The starting design is an antibody Fv set against the ferredoxin subunit of the naphthalene 1,2-dioxygenase system from Alphaproteobacteria. All structures and outcomes here are computed predictions, untested by experiment.

Target sequence: MRIPLAQLPANGTHIVECDGRRVLLCRSQKGIHAIAEMCPHQKLSLDGGRVRGDFIMCPHHGARFNLEDGRSLSPLTTNGLTLYPVRIDGDMIEVDC

Starting design: VH: QVQLVQSGAEVKKPGSSVKVSCKASGGTFGDSPVSWVRQAPGQGLEWMGWIVATSGKTNYAQKFQGRVIITADESSNTAYMELNSLKSEDTAVYYCAKSMIFFGPRNRPVYGGILNIWGQGTMVTVSS VL: DIVLTQTPLSLPVSLGDQASISCRSSQSVVDSKGRTRLHWYLQKPGQSPKLLIYKGSKRASGVPDRFSGSGSGTDFTLKISRVEAEDLGVYFCSQSLYDNSSTFGAGTKLELK

Modelled complex:
Amino acid sequence: MRIPLAQLPANGTHIVECDGRRVLLCRSQKGIHAIAEMCPHQKLSLDGGRVRGDFIMCPHHGARFNLEDGRSLSPLTTNGLTLYPVRIDGDMIEVDC
Amino acid sequence: QVQLVQSGAEVKKPGSSVKVSCKASGGTFGDSPVSWVRQAPGQGLEWMGWIVATSGKTNYAQKFQGRVIITADESSNTAYMELNSLKSEDTAVYYCAKSMIFFGPRNRPVYGGILNIWGQGTMVTVSS
Amino acid sequence: DIVLTQTPLSLPVSLGDQASISCRSSQSVVDSKGRTRLHWYLQKPGQSPKLLIYKGSKRASGVPDRFSGSGSGTDFTLKISRVEAEDLGVYFCSQSLYDNSSTFGAGTKLELK
């Protein structure tokens, strides 16, 4: 899956479909991350969650997850994020899903 | 756009060694593996191994383990492949190729073996 | 060691024909994360190989949309919808499932009748 970098705002999120999966792109100050769209806590979308530094906060229950390794940073769940490898090729983001 | 420029053709005697160079221009190798692939005349492609210039990490095909040494000099953007104890069946064109690289959790590289930039090839002829 | 078997080894065509090249692997080339590790290269006469298709179906940058890859597991196909003169050469499939054991098929020569 390839998508223009311009479609992903700073500290923002963007949903893409990749081989039948819904993947959430997250742009933090540390880079571009690709995660499963659904929050591990209650399977609600992480789209529009607050992206800061190296974490995302779920917009529904405020669960926090580390974007670099997917670890839960809150007691609401021990389940982490599913992460997908990414490549930046010029102005394009490519997700390895 | 990165280009890979290889050293010139070589004629070698059996039992000797050859060292082929591969220089990146218009950029660097970065964290991407640089693979070495050879092709005997009229034959297919044979992967030999790769190196990541920034870390020095190598992987070798089992067939070449102990005979091939792959190195890199990050300061000159140059990778090298040295093949020892040459035999006539080592006569081939030797290519370097740069892989695509993806980054997974903890920004760790995922090596996919996808060779998207190739050098021009270096003919090595082994004859008595 | 993963053996890739290409068929046919030689494919004579006329310009404008549709062409289809098969690559069968001795074991699945899908990794533990479900990612396909099979790729296609074209080597034109006197040139280095060039990446055409990666991860089974993704076209490399600059590759025309007349090239398509398909398949899964052990059986993969490269198709050319309308062969042009610049498409002539040898097509190799390749697998990169493990870091130290990449292999290539023997090649399929696409040539004029």
């Amino acid at each position: 899956m390839r998508i223009p970098l311009a479609q992903l705002p700073a500290n923002g999120t963007h949903i893409v479909e990749c081989d039948g999966r819904r993947v959430l792109l997250c742009r933090s100050q540390k880079g571009i991350h690709a995660i499963a769209e659904m929050c591990p806590h209650q399977k609600l979308s992480l789209d529009g969650g607050r992206v800061r530094g190296d974490f995302i906060m779920c917009p529904h229950h405020g669960a926090r997850f580390n974007l670099e390794d997917g670890r839960s940073l809150s007691p609401l769940t021990t389940n982490g994020l599913t992460l997908y490898p990414v490549r930046i090729d010029g102005d394009m983001i490519e997700v390895d899903c | 756009q990165v280009q890979l420029v290889q050293s010139g053709a070589e004629v070698k005697k059996p039992g000797s060694s050859v060292k082929v160079s591969c220089k990146a221009s218009g950029g660097t190798f970065g964290d991407s593996p640089v693979s070495w692939v050879r092709q005997a005349p009229g034959q297919g492609l044979e992967w030999m191994g790769w190196i990541v210039a920034t870390s020095g990490k190598t992987n070798y095909a089992q067939k070449f383990q102990g005979r091939v040494i792959i190195t890199a000099d990050e300061s000159s953007n140059t990778a090298y492949m040295e093949l020892n104890s040459l035999k006539s069946e080592d006569t081939a064109v030797y290519y370097c190729a740069k892989s695509m690289i993806f980054f997974g959790p903890r920004n760790r590289p995922v090596y996919g073996g996808i060779l998207n930039i190739w050098g021009q090839g270096t003919m090595v002829t082994v004859s008595s | 060691d993963i053996v890739l078997t290409q068929t046919p080894l030689s494919l004579p065509v006329s310009l404008g024909d549709q062409a289809s090249i098969s690559c069968r692997s001795s074991q699945s080339v899908v990794d533990s994360k479900g990612r396909t590790r099979l790729h296609w290269y074209l080597q034109k006469p006197g040139q280095s190989p060039k990446l055409l298709i990666y991860k089974g179906s993704k076209r490399a940058s600059g590759v025309p949309d007349r090239f398509s890859g398909s398949g899964s597991g052990t059986d993969f196909t490269l198709k050319i919808s309308r062969v042009e003169a610049e498409d002539l050469g040898v097509y190799f499939c390749s697998q990169s499932l493990y870091d130290n054991s990449s292999t290539f098929g023997a090649g399929t020569k696409l040539e004029l009748k």

Numbering is sequential along each chain, and binder residues carry the label VH or VL.

CDR-H3 lies along a target strand and its neighbouring loops. VH F102 rests against target P85, V86, R87, E94 and D96, while VH R106 reaches target E68 and D69. The light chain meets acidic side chains: VL R35 and K55 pair with target D96, VL Y54 with target E94, and VL K58 with target D19. Each round mutates the template, meaning the best design so far.

## Round 1

Q: What does VL K55->Q do in CDR-L2?

A: The variant is predicted to bind far more weakly. The lysine forms a salt bridge with target D96, which neutral glutamine cannot do. Losing that charge pair is a likely cause, though the variant cannot be placed reliably on the target.

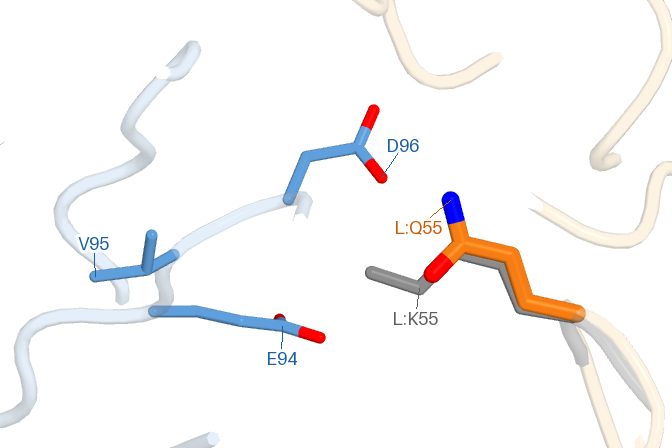
VL K55->Q is laid onto the template's pose, with the old side chain gray, the new one orange, and target E94, V95 and D96 blue. Only one of the repeated predictions is pictured each time, with dashes for its possible hydrogen bonds; the text goes by what most predictions agree on, which may be fewer bonds.

## Round 2

Q: How does VH M100->Q + F103->L fare in CDR-H3?

A: The modelled interaction gets much weaker, and the pose becomes uncertain. In the template, VH M100 leans on target R87, and VH F103 shares a backbone hydrogen bond with target V86. Either mutation could unsettle the fit along this strand.

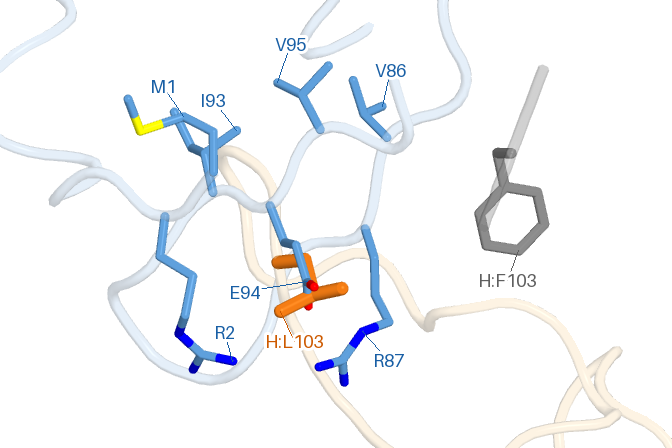
VH F103->L is overlaid on the template's pose near target V86, R87 and E94.

## Round 3

Q: What about VH F102->Y + VL Y54->N, in CDR-H3 and the light-chain framework?

A: Together they are expected to hurt badly, and no dependable pose emerges. The added hydroxyl may crowd the site of VH F102, while asparagine may be too short to replace the packing and hydrogen bond of VL Y54 with target E94. The two effects cannot be separated.

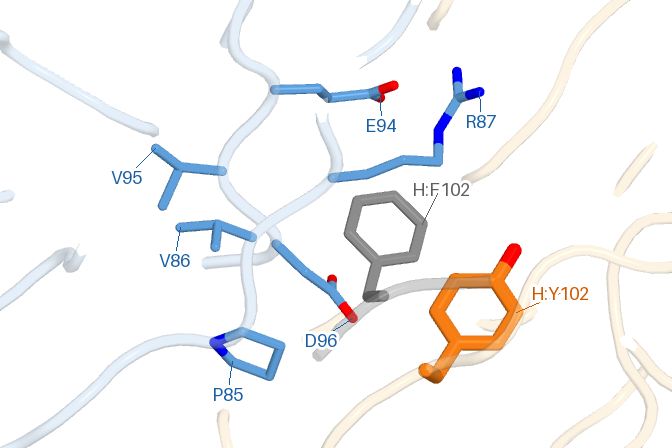
VH F102->Y is placed in the template's pose among target P85, R87, E94 and D96.

## Round 4

Q: Where does VH P105->V, farther along CDR-H3, leave the design?

A: It is predicted to bind more weakly. The proline sits against L83 in a target loop. Valine is also nonpolar, but its placement is unclear, so the contacts offer no firm explanation.

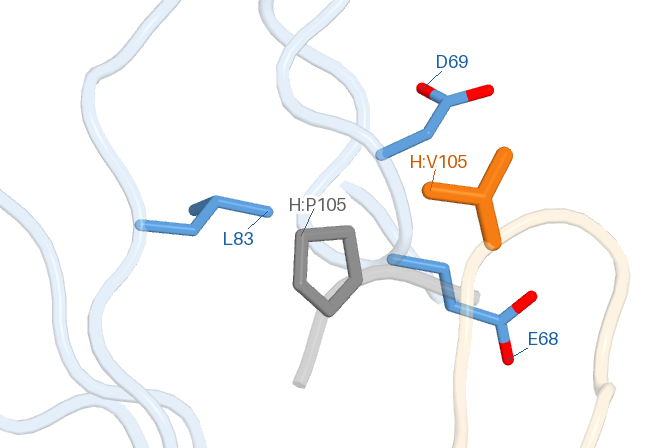
VH P105->V is superimposed on the template's pose beside target E68, D69 and L83.

## Round 5

Q: What follows from VH F102->L alone?

A: Predicted binding weakens sharply, with no trustworthy pose. Leucine keeps the hydrophobic character but lacks the broad, flat ring that spans the target from P85 to D96, which suggests that shape matters here. The starting design is still the template.

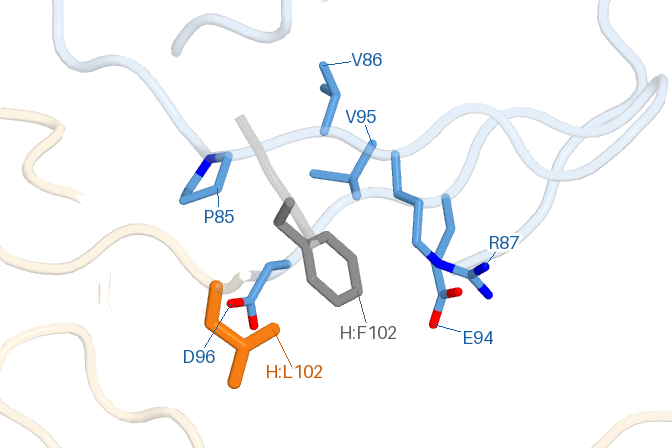
VH F102->L is laid onto the template's pose near target P85, V86, R87 and D96.

## Round 6

Q: What happens when VH N116->E adds a negative charge to CDR-H3?

A: The modelled interaction gets stronger, and this variant becomes the template. Asparagine has no lasting contact with the target, whereas glutamate forms a salt bridge with target R87. It also approaches the like-charged target D89, but the attraction apparently outweighs that repulsion.

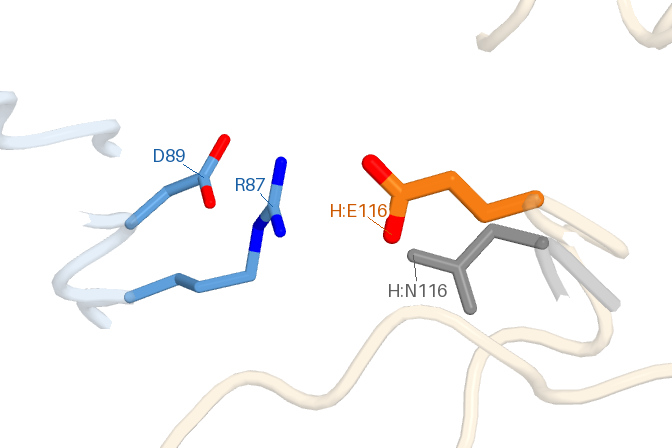
VH N116->E is shown with target R87 and D89.

## Round 7

Q: And a positive charge in the same loop, VH I101->R?

A: This is expected to hurt greatly. The isoleucine only grazes target R87. A long, positive side chain might repel that arginine or disturb the binder's loop, but the variant's pose is too uncertain to tell.

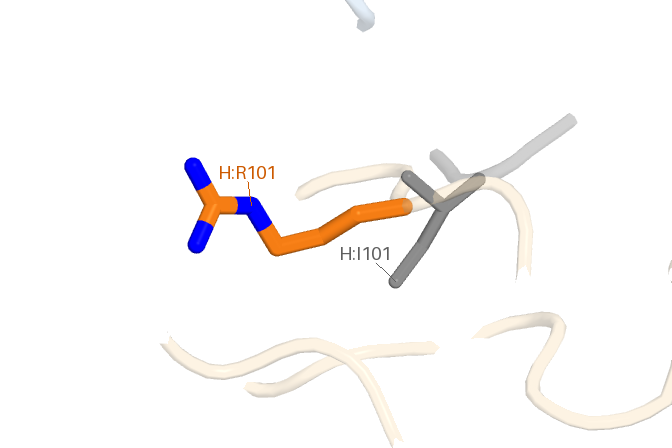
VH I101->R is shown with no target residue close enough to draw.

## Round 8

Q: How does VH I101->V + P105->Y compare with the template?

A: The pair is predicted to bind more tightly, and both mutations are carried forward. VH V101 brushes target R87 as isoleucine does. VH Y105 lies against target D69, replacing the proline's contact with target L83, and VH R106 is no longer near the like-charged target R71. New packing and less repulsion may both contribute, but neither mutation can take sole credit.

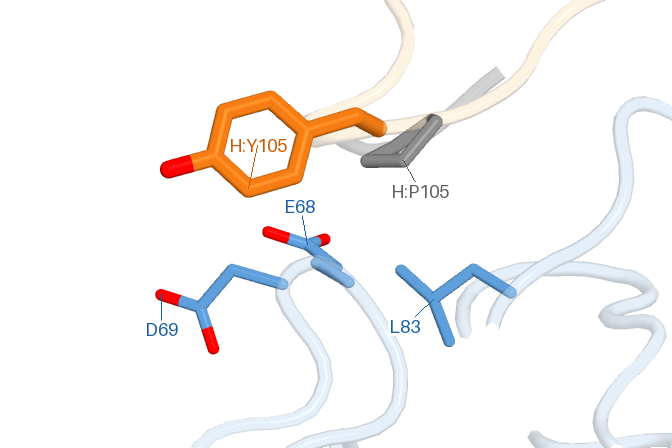
VH P105->Y appears beside target E68, D69 and L83.

## Round 9

Q: What does VH F102->L do on this updated template?

A: Again the modelled interaction gets far weaker. The ring's packing across the target strands gives way to an unreliable pose, so the mutations gathered elsewhere do not seem to make it dispensable.

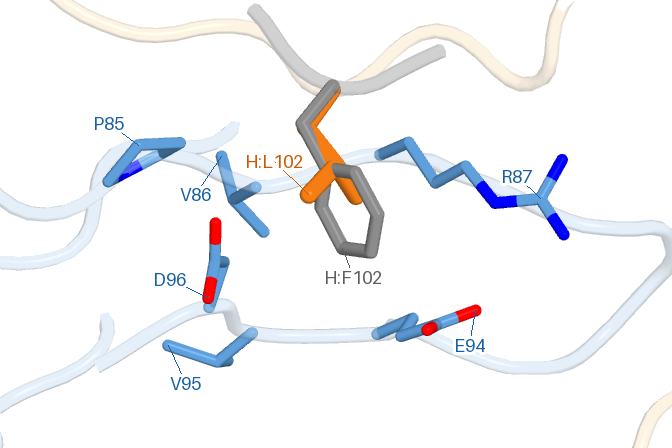
VH F102->L is shown among target P85, R87, E94 and D96.

## Round 10

Q: What comes of swapping acid for amide with VH E116->Q?

A: The variant is predicted to bind more weakly. The salt bridge with target R87 disappears, leaving faint contact with target R87 and D89. Because glutamine is about as long as glutamate, the benefit probably comes from charge more than reach.

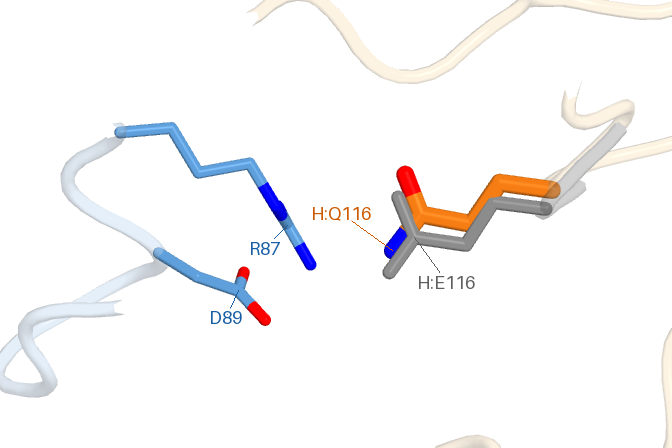
VH E116->Q appears with target R87 and D89.

## Round 11

Q: What if VH G112->L adds a side chain to CDR-H3?

A: It is expected to help, and it joins the template. Glycine makes no consistent target contact, and leucine merely skims target D96. Meanwhile VL R35 loses its packing with target P85 and C97, and VL R37 loses a salt bridge with target D96. These contacts do not explain the gain; perhaps replacing a flexible glycine steadies the loop.

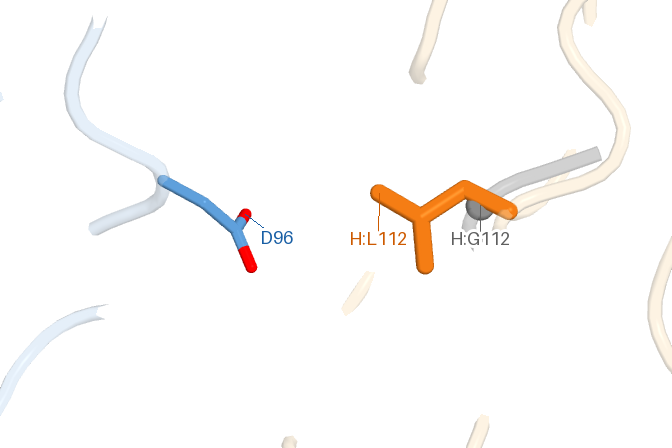
VH G112->L is shown near target D96.

## Round 12

Q: How does the design respond to VH F103->N?

A: The modelled interaction gets weaker. The backbone hydrogen bond with target V86 survives, so that contact does not account for the result. The aromatic side chain may support the loop's shape in a way that small, polar asparagine cannot.

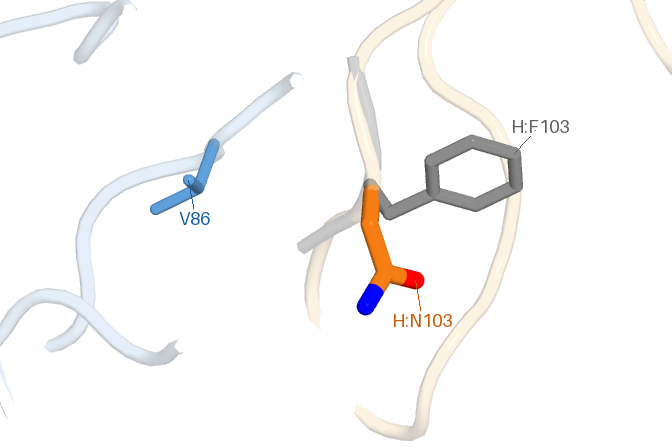
VH F103->N appears beside target V86.

## Round 13

Q: What is the effect of VH L112->K + E116->W?

A: The combination is expected to hurt. VH K112 finds no stable partner, and VH W116 rests on target D89 without the salt bridge to target R87. Elsewhere, VH Y111 gains packing and a hydrogen bond with target D96, and VL Y54 gains a hydrogen bond to target R2. However, VL R35 stops packing against target D96, and VL K58 loses its salt bridge with target D19. The lost charge pairs plausibly outweigh the additions.

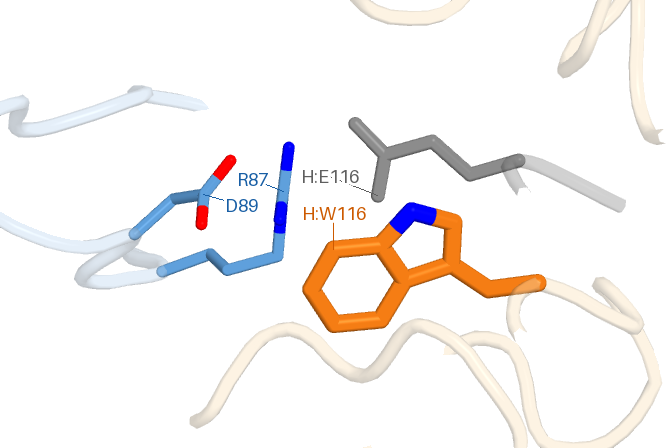
VH E116->W is shown with target R87 and D89.

## Round 14

Q: Where does VH F102->M + G104->L lead?

A: The variant is predicted to bind much more weakly and has no convincing pose. Flexible methionine may not reproduce the ring's packing, and leucine adds bulk where glycine lightly touches target E68 and P85. Either or both could be responsible.

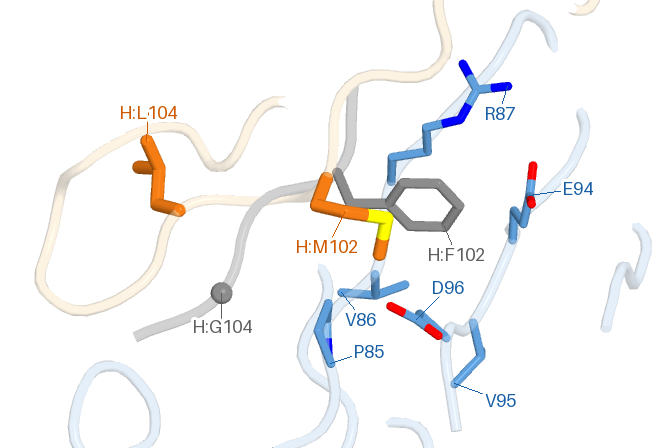
VH F102->M + G104->L appears near target P85, R87, E94 and D96.

## Round 15

Q: How about VH G104->S + L112->Y?

A: The modelled interaction gets far weaker. Yet both glancing contacts become fuller: VH S104 packs against target P85, and VH Y112 lies on target D96 and hydrogen-bonds to it. The contacts therefore leave the loss unexplained. The loop may need glycine's backbone freedom at VH 104, but that mutation is not isolated.

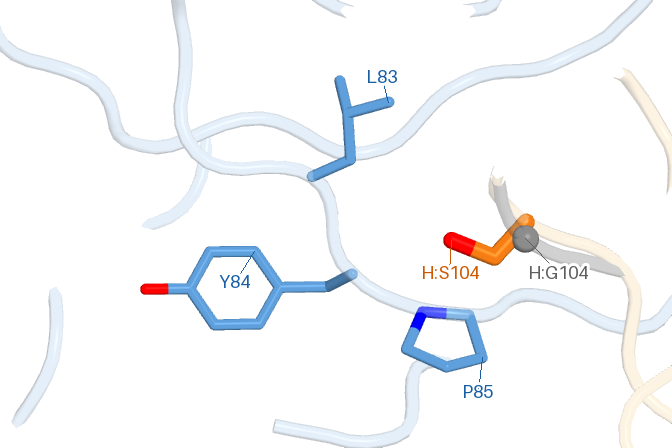
VH G104->S is shown beside target L83, Y84 and P85.

## Round 16

Q: What does an acid do in place of the ring, as in VH F102->E?

A: It is expected to hurt severely. The pose is uncertain, but glutamate would remove the aromatic packing and bring negative charge toward target E94 and D96, both plausible costs.

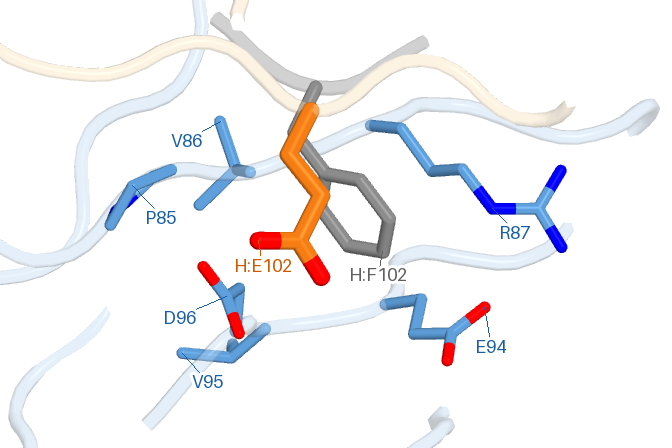
VH F102->E is overlaid on the template's pose near target R87, E94 and D96.

## Round 17

Q: And a neutral amide, VH F102->N?

A: This too is predicted to bind far more weakly, without a reliable pose. Asparagine carries no charge, so losing the ring's broad contact with the target strands is the likelier common cause.

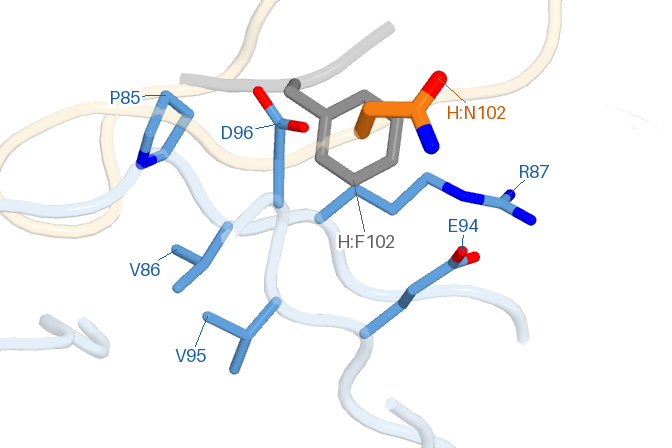
VH F102->N is laid onto the template's pose among target P85, R87, E94 and D96.

## The resulting design

The best design overall is the template from round 11, carrying VH I101->V + P105->Y + G112->L + N116->E. It is predicted to bind far more tightly than the start, through a confidently modelled interface.

Final design: VH: QVQLVQSGAEVKKPGSSVKVSCKASGGTFGDSPVSWVRQAPGQGLEWMGWIVATSGKTNYAQKFQGRVIITADESSNTAYMELNSLKSEDTAVYYCAKSMVFFGYRNRPVYLGILEIWGQGTMVTVSS VL: DIVLTQTPLSLPVSLGDQASISCRSSQSVVDSKGRTRLHWYLQKPGQSPKLLIYKGSKRASGVPDRFSGSGSGTDFTLKISRVEAEDLGVYFCSQSLYDNSSTFGAGTKLELK

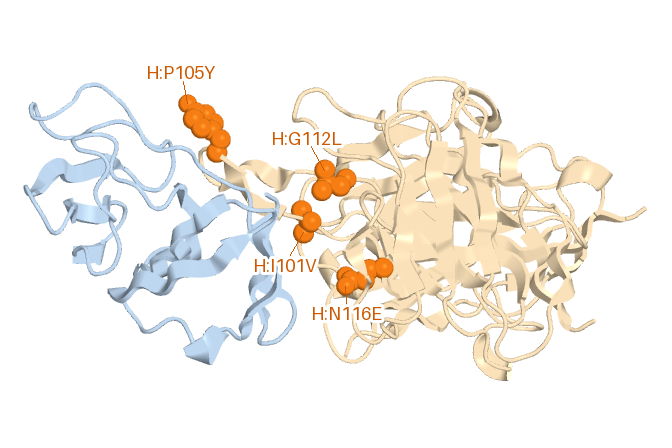
The whole final complex shows the target in pale blue, the binder in pale orange, and the side chains that differ from the start as orange spheres.

## What this target wants

The predictions favor phenylalanine at VH 102, spread over target P85, V86, R87, E94 and D96. Beside it they favor VH F103, whose backbone pairs with target V86, and an acid at VH 116 facing target R87. Nonpolar VH M100 and V110 add packing against target R87 and P85.

The target's acidic groups are met by positive or hydrogen-bonding partners: VL R35 and K55 at D96, VL Y54 at E94, VL K58 at D19, and VH R106 and N107 at the loop holding E68 and D69. VH V101 with Y105 is favored as a pair, and leucine is favored at VH 112 despite little direct contact.

The predictions argue against nonaromatic residues at VH 102 or 103, neutralizing VL K55 or VH E116, arginine at VH 101, and valine at VH 105. On the weaker evidence of paired mutations, they also favor leaving VH M100, VH G104 and VL Y54 as they are.